Antibody Fv design against a Streptomyces ANTAR domain-containing protein

Target sequence: MTSEADTTQQLSQHPAPPETSMNTVLRLEDENLQLKEAVRSHAVVDQAIGVILAVGQLTPDQGWDVLRSTSQNTNIKLRHVAELIVDWARTGRLPTEIRSQLEHQLGVDRRRE

Starting Fv, with VH and VL each numbered sequentially: VH: DVQLQESGPSLVKPSQTLSLTCSVTGDSITDDYWSWIRKFPGNRLEYMGFVYDERFTHYNPSLKSRISITRDTSKNQYYLDLNSVTTEDTATYYCANSHGAYWGQGTLVTVSA VL: DIVLTQSPATLSVTPGNSVSLSCRASQSIGKDLHWYQQKSHESPRLLIKYANKLASGIPSRFSGSGSGTDFTLSINSVETEDFGMYFCQQTPYYSYTFGGGTKLEIK

Predicted complex (target, then binder):
């Protein structure tokens, strides 16, 4: 641990000073929270892409672009649009502005060579 | 609210790599995708690309062989690396969120021998 | 690539008068056209999304219209803080091209 390092605790022969240990704990807790949020955000975005692929018969890159453009044109951040689309797959309900933009984006030609 | 801040060198020599960091506060970078844009002398804007993750990253074709945009979710930062710069890469570089609602203040990078 | 042509390049106006700025796309982009303002020494500021949707915090004297290839940004009763550069941007096609800009200046 030492901090870092060593953990295995190789048996630190004296405890770290309390302030230093507390700073390390606070940093690690913050990093852990941020990593957990990153995992949840990725999962929901991937789920929304999956819904879009099924509806539009699209590739993953095309489904991503539909999601991204829907977020951009509605000014609603990506994770929230993804949450709404995942809920829609279960419930059938999607706010009208999001649905209209999603339908528009499914019609955009993304095969620019 | 959301704030973005560019940091990095203001002077880079030709043939070297320009590396910039965007630090984001007030929102998690995992909830959206994030852009780099530059403004040349003469007021021309160029969209350089965006990053969400390694699967969904876009680069302007004019830069594709030289540009890399990456992120570090634990630091809430994302990065621009532009290789093999020339004097024509002199510009003000901006980071911006996906919707274009939040921009950094911009950092002028001069490429000069 | 989609080319966005903005006209005029420079537009001189007396405060209080109204103006319209043009952005023309080289092929149809539907309504996926956005407008930004940039004043000297400032970062770009989003004005309009999706051709005609006013961004948060933007005064109602700004409005946008158009679809397909022809788009217009209108400023009703220009104020002194409105002078600066105006850019359009398209986003349905990768490269997300910007127009060359219109400079709005005091007459």
């Amino acid at each position: 641990m030492t901090s870092e390092a060593d953990t295995t605790q190789q048996l630190s022969q004296h405890p770290a000073p309390p302030e230093t240990s507390m700073n390390t704990v606070l940093r690690l807790e913050d990093e852990n929270l941020q990593l957990k949020e990153a995992v949840r955000s990725h999962a929901v975005v991937d789920q929304a892409i999956g819904v879009i692929l099924a509806v539009g018969q699209l590739t993953p890159d095309q489904g991503w672009d539909v999601l991204r453009s829907t977020s951009q044109n509605t000014n609603i951040k990506l994770r929230h649009v993804a949450e709404l689309i995942v809920d829609w797959a279960r419930t059938g309900r999607l706010p009208t502005e999001i649905r209209s933009q999603l339908e528009h984006q499914l019609g955009v030609d993304r095969r620019r060579e | 609210d959301v704030q973005l801040q560019e940091s990095g060198p203001s002077l880079v020599k030709p043939s070297q790599t320009l590396s910039l960091t965007c630090s984001v506060t007030g929102d998690s970078i995992t909830d959206d995708y994030w852009s780099w844009i530059r403004k040349f002398p003469g007021n021309r804007l160029e969209y350089m690309g965006f990053v969400y993750d390694e699967r969904f990253t876009h680069y302007n074709p004019s830069l594709k062989s030289r540009i890399s945009i990456t992120r570090d979710t634990s630091k809430n930062q994302y990065y621009l690396d532009l290789n093999s710069v020339t004097t024509e890469d002199t510009a003000t570089y901006y980071c911006a969120n996906s919707h274009g609602a939040y921009w950094g203040q911009g950092t002028l990078v001069t490429v000069s021998a | 690539d989609i080319v966005l042509t903005q006209s005029p390049a420079t537009l001189s106006v007396t405060p209080g008068n109204s103006v319209s700025l043009s952005c023309r796309a080289s092929q149809s982009i539907g309504k996926d056209l956005h407008w930004y303002q940039q004043k000297s020494h400032e970062s770009p500021r989003l004005l309009i999304k999706y051709a005609n949707k006013l961004a948060s915090g933007i005064p109602s004297r700004f409005s946008g219209s158009g679809s397909g290839t022809d788009f217009t940004l209108s400023i009703n009763s220009v104020e002194t803080e409105d002078f600066g550069m105006y850019f359009c941007q398209q986003t349905p096609y990768y490269s997300y091209t910007f127009g060359g800009g219109t400079k709005l200046e005091i007459k």

All structures and outcomes here are computed predictions, with no binding measurements behind them.

1. Might the VH D32W variant be expected to bind the target more poorly? Prediction: Yes, far more poorly. VH D32, in CDR-H1, only grazes target K77 and L78. With tryptophan there is no reliable docking, perhaps because the large ring crowds the loop.

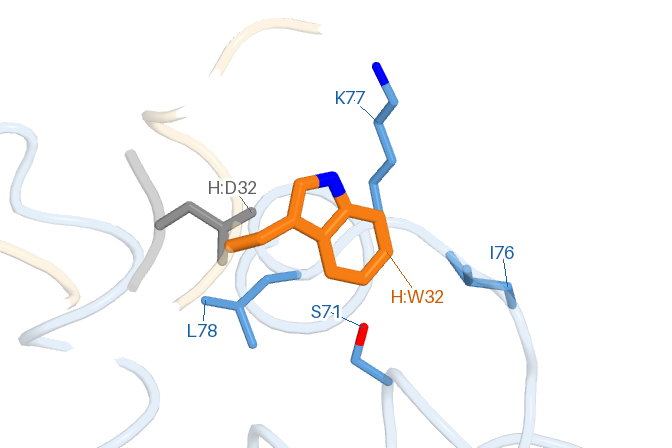
VH D32W near target K77 and L78, with the old side chain gray, the new one orange and target residues blue. Throughout, dashed lines are the polar contacts of just the one model drawn; the text follows the consensus of the predictions, so the two can differ.

2. For binding, is VH F50R an upgrade or a downgrade? Prediction: A large downgrade. VH F50, in CDR-H2, rests against target W64 and R68, and the variant finds no convincing placement. Arginine probably sacrifices aromatic packing while bringing a like charge toward R68.

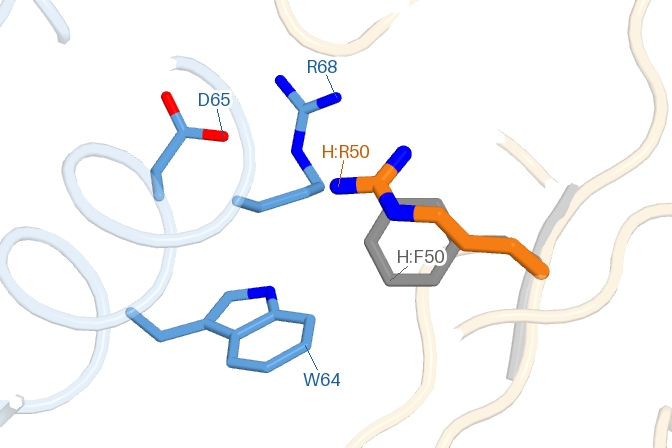
VH F50R, overlaid on the parent complex, with target W64 and R68.

3. Does VH S98F compromise binding? Prediction: Yes, severely. VH S98, in CDR-H3, just brushes target Q72, and phenylalanine leaves the complex uncertain. That faint contact explains little, though space may be tight here.

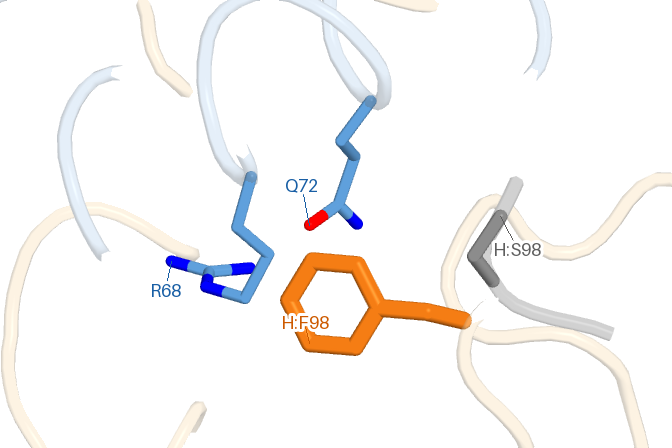
VH S98F, overlaid on the parent complex, with target R68 and Q72.

4. With VH D27Y, is binding tightened or loosened? Prediction: Greatly loosened, by the look of it. VH D27, in CDR-H1, forms a salt bridge with target K77, which neutral tyrosine cannot replace. No dependable binding mode emerges, suggesting that the charge matters.

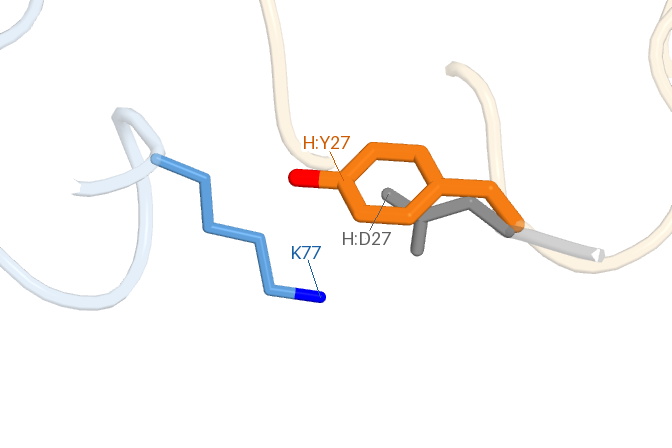
VH D27Y, overlaid on the parent complex, with target K77.

5. Does VH D31K make the binder stick better? Prediction: No, it makes binding much worse. VH D31, in CDR-H1, forms salt bridges with target K77 and R79, a hydrogen bond to S41, and backbone bonds with L78 and R79. Lysine likely turns attraction into repulsion, and the variant has no clear docking position.

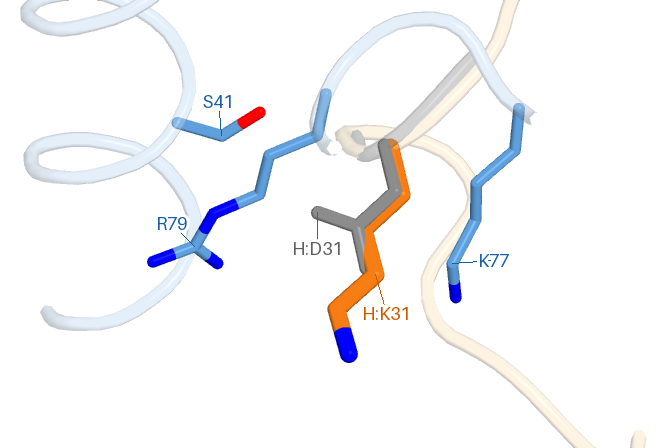
VH D31K, overlaid on the parent complex, with target S41, K77 and R79.

6. Might the VL Y94R variant bind more poorly? Prediction: No; it should bind better. In CDR-L3, the tyrosine skims target D65, whereas the arginine skims target E113, and VH D31 loses its salt bridge to target K77. These contacts hardly explain the gain, although a positive charge may suit the acidic surroundings. This variant becomes the parent sequence.

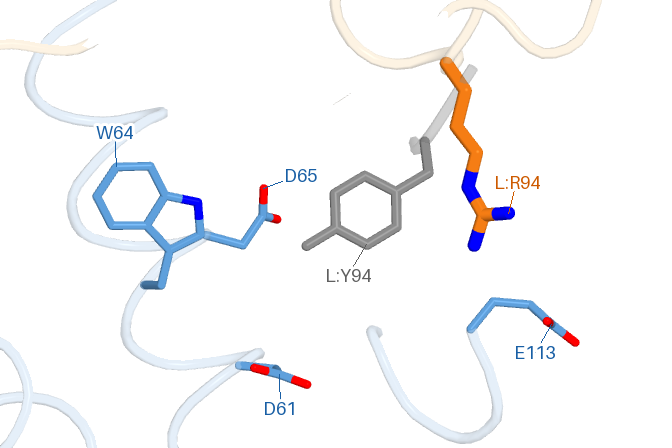
VL Y94R with target D61, W64, D65 and E113.

7. Is VH E54T an upgrade or a downgrade for binding? Prediction: A downgrade. Neither side chain at this CDR-H2 position keeps a lasting contact with the target. VL K49 stops packing against target N75, but the cause of the decline is unclear. The parent sequence stands.

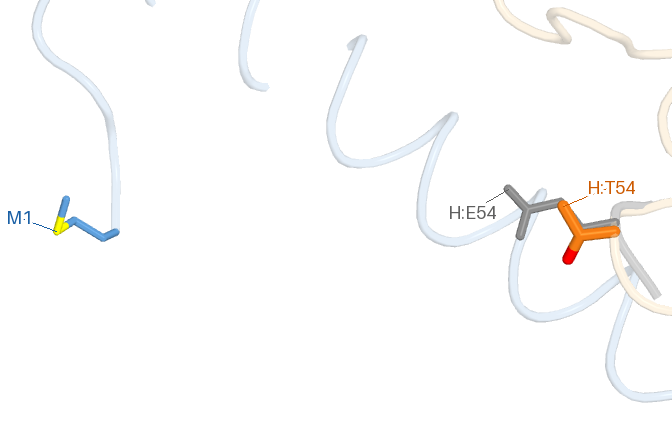
VH E54T with target M1.

8. Does VH Y33W + VH R55E compromise binding? Prediction: It doesn't; it strengthens it. In CDR-H1, VH Y33 packs against target W64 and R68 and hydrogen-bonds to R68, while the broader tryptophan covers R68, S71, Q72 and L78. In CDR-H2, VH R55 gives up a salt bridge with target D46. The glutamate packs against and hydrogen-bonds to target H42, despite the like charge of D46 nearby. VH Y52 trades packing on H42 for hydrogen bonds to target S41, and VH D32 bonds to the backbone of target L78. Neither change can be credited alone, and both enter the parent sequence.

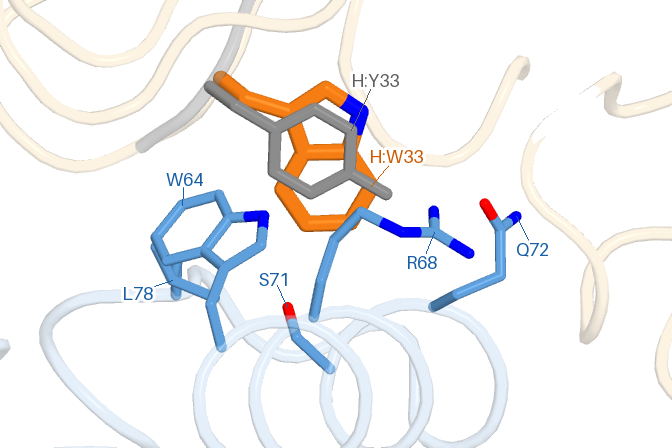
VH Y33W with target W64, R68, S71, Q72 and L78.

9. With VH E55Y + VL P92Q, is binding tightened or loosened? Prediction: Seemingly neither. VH Y55 still packs against target H42, shedding both the hydrogen bond and the like charge beside D46. In CDR-L3, VL P92 only grazes the target, while glutamine bonds to target Q105 and leans on V108. VL D32 loses its bond to target H104. Gains and losses may cancel, and neither change is kept.

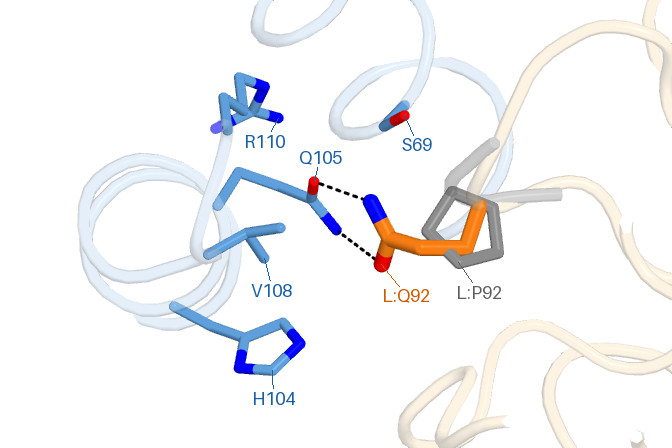
VL P92Q with target H104, Q105 and V108.

10. Does VH W33Q + VL P92Y improve the grip on the target? Prediction: No, it makes binding worse. VH Q33 bonds to target S71 and still meets L78, but loses the ring's packing against R68 and Q72. VL Y92 settles against target V108, CDR-H3 contacts shift, and VH Y52 leaves target W64. Reduced aromatic packing is a plausible cause, though the two changes are not separated. Both are dropped.

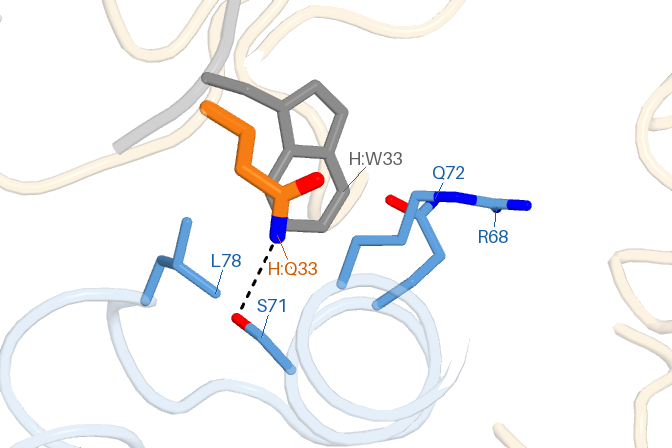
VH W33Q with target R68, S71, Q72 and L78.

11. Might VH Y52M + VL T91F be expected to bind more poorly? Prediction: Yes, much poorer binding is expected. VH Y52, in CDR-H2, bonds to target S41 and packs against V45, W64 and L78. VL T91, in CDR-L3, lies against target Q72 and bonds to R68 through its backbone. The variant has no credible placement. Methionine lacks tyrosine's ring and hydroxyl, and phenylalanine may crowd Q72, so either could be responsible.

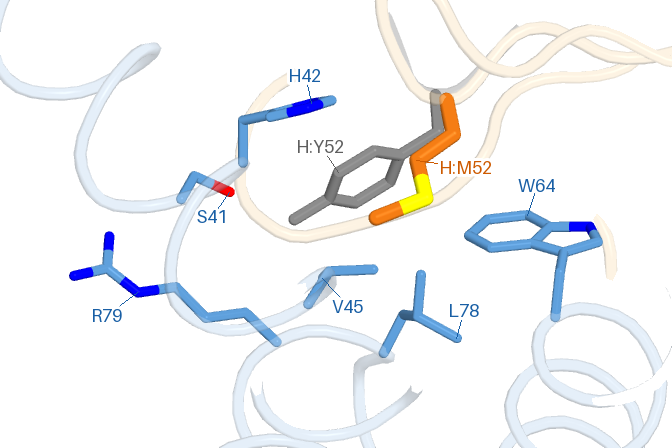
VH Y52M, overlaid on the parent complex, with target S41, V45, W64 and L78.

12. For binding, is VL Y96E an upgrade or a downgrade? Prediction: Neither; a sideways move. VL Y96, in CDR-L3, packs against and hydrogen-bonds to target R68, and glutamate substitutes a salt bridge. VL R94 gains a bridge to target D61, while VL K53 loses one to target E97 and VH H99 loses bonds to target S71 and I76. The exchanges appear to balance, and the tyrosine stays.

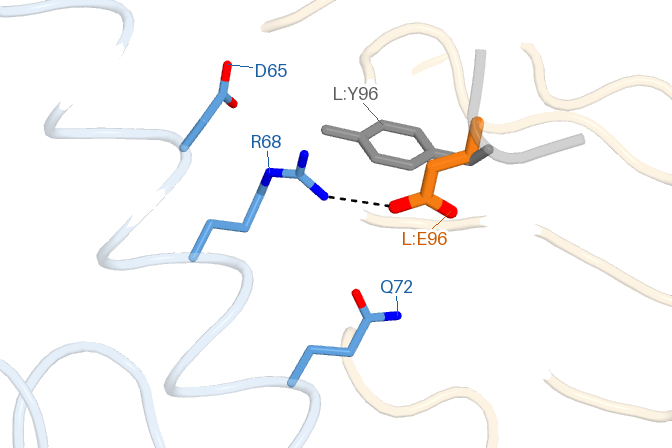
VL Y96E with target D65, R68 and Q72.

13. Does VH Y52I + VL R94M compromise binding? Prediction: Yes, badly. Isoleucine removes the ring and hydroxyl with which VH Y52 engages target S41, V45, W64 and L78. Methionine removes the salt bridge that VL R94 makes to target D65 in the current parent sequence. No trustworthy complex results, and either loss could account for it.

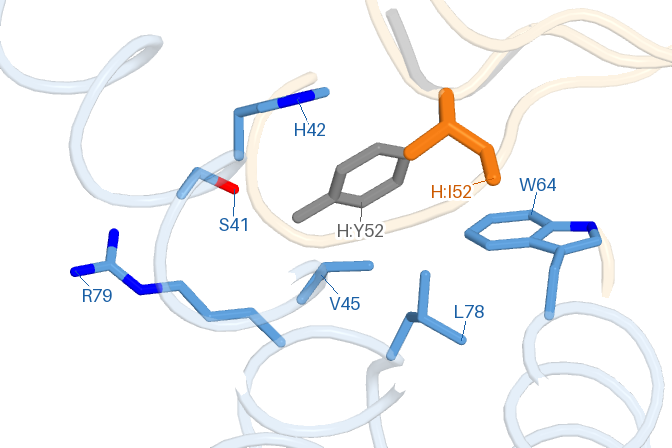
VH Y52I, overlaid on the parent complex, with target S41, V45, W64 and L78.

14. With VH T57L, is binding tightened or loosened? Prediction: Apparently neither. This CDR-H2 position makes no persistent target contact as threonine or leucine, so the extra hydrophobic surface probably has nothing to meet. The change is not kept.

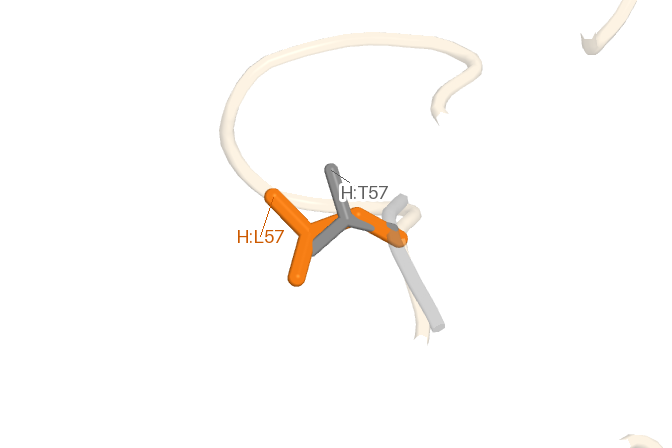
VH T57L, with no target residue close enough to show.

15. Does VL Y93T make the binder stick better? Prediction: Yes, it improves binding. In CDR-L3, VL Y93 packs against target V108, while threonine merely brushes target R68. New hydrogen bonds join the VL P92 backbone to R68, VL Y50 to the target Q72 backbone, and VH D31 to the target L78 backbone. VH H99 loses bonds to target S71 and I76, and VL D32 to target H104. The benefit may be indirect, with a smaller side chain letting the loop settle against R68. The change joins the parent sequence.

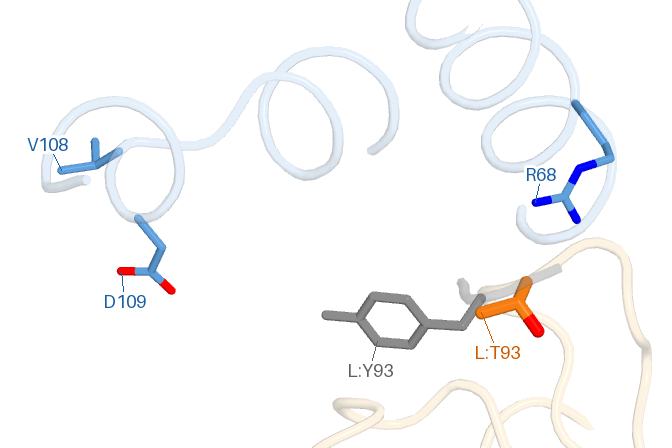
VL Y93T with target R68, V108 and D109.

16. Might VL P92K + VL Y96E bind more poorly? Prediction: Yes, poorer binding is expected. VL K92 lacks the proline's backbone bond to target R68. VL Y96 now packs against and bonds to both R68 and Q72 of the target, but glutamate scarcely reaches either. New bonds from VL K49 and Y50 come with the loss of those from VH Y52 to target S41 and VH E55 to target H42. Y96E alone has little effect in variant 12, which may implicate lysine near R68, but the parent sequence differs. Neither change is kept.

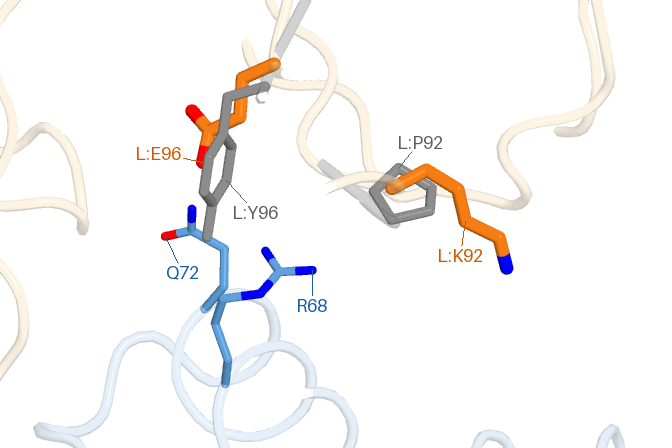
VL P92K + VL Y96E with target R68 and Q72.

The best design is variant 15, carrying VH Y33W + VH R55E + VL Y93T + VL Y94R. It has a confidently modelled interface and is predicted to bind far better than the starting Fv.

Final sequence: VH: DVQLQESGPSLVKPSQTLSLTCSVTGDSITDDWWSWIRKFPGNRLEYMGFVYDEEFTHYNPSLKSRISITRDTSKNQYYLDLNSVTTEDTATYYCANSHGAYWGQGTLVTVSA VL: DIVLTQSPATLSVTPGNSVSLSCRASQSIGKDLHWYQQKSHESPRLLIKYANKLASGIPSRFSGSGSGTDFTLSINSVETEDFGMYFCQQTPTRSYTFGGGTKLEIK

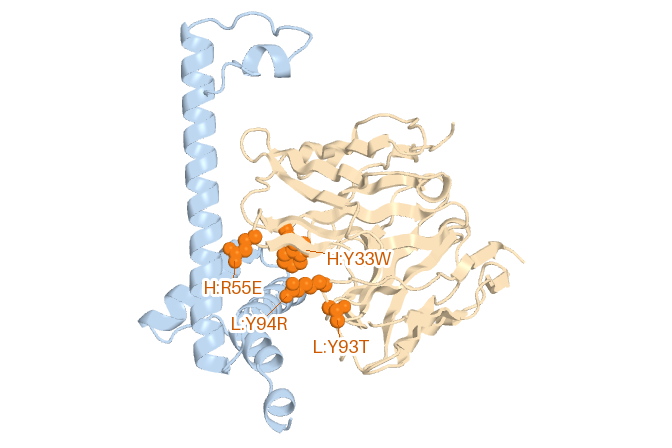
The final complex, with the target pale blue, the binder pale orange and side chains that differ from the start as orange spheres.

What does this target want from a binder? The predictions favor acidic side chains at VH 27 and 31, facing target K77 and R79. They favor aromatics at VH 33, 50 and 52 over the surface formed by target V45, W64, R68, Q72 and L78, although the evidence for 33 and 52 comes from paired changes. VH F56 also packs there but is never varied.

In CDR-L3, the predictions favor a small threonine at VL 93 and arginine at VL 94, which in the final model forms salt bridges with target D61 and D65. VL T91, P92 and Y96 hold target R68, the first two through their backbones.

The predictions disfavor bulky rings at VH 32 and 98, positive charge at VH 31 and 50, and tyrosine at VH 27. They also favor keeping VH E54, a reminder that a residue without steady target contact is not always free to change.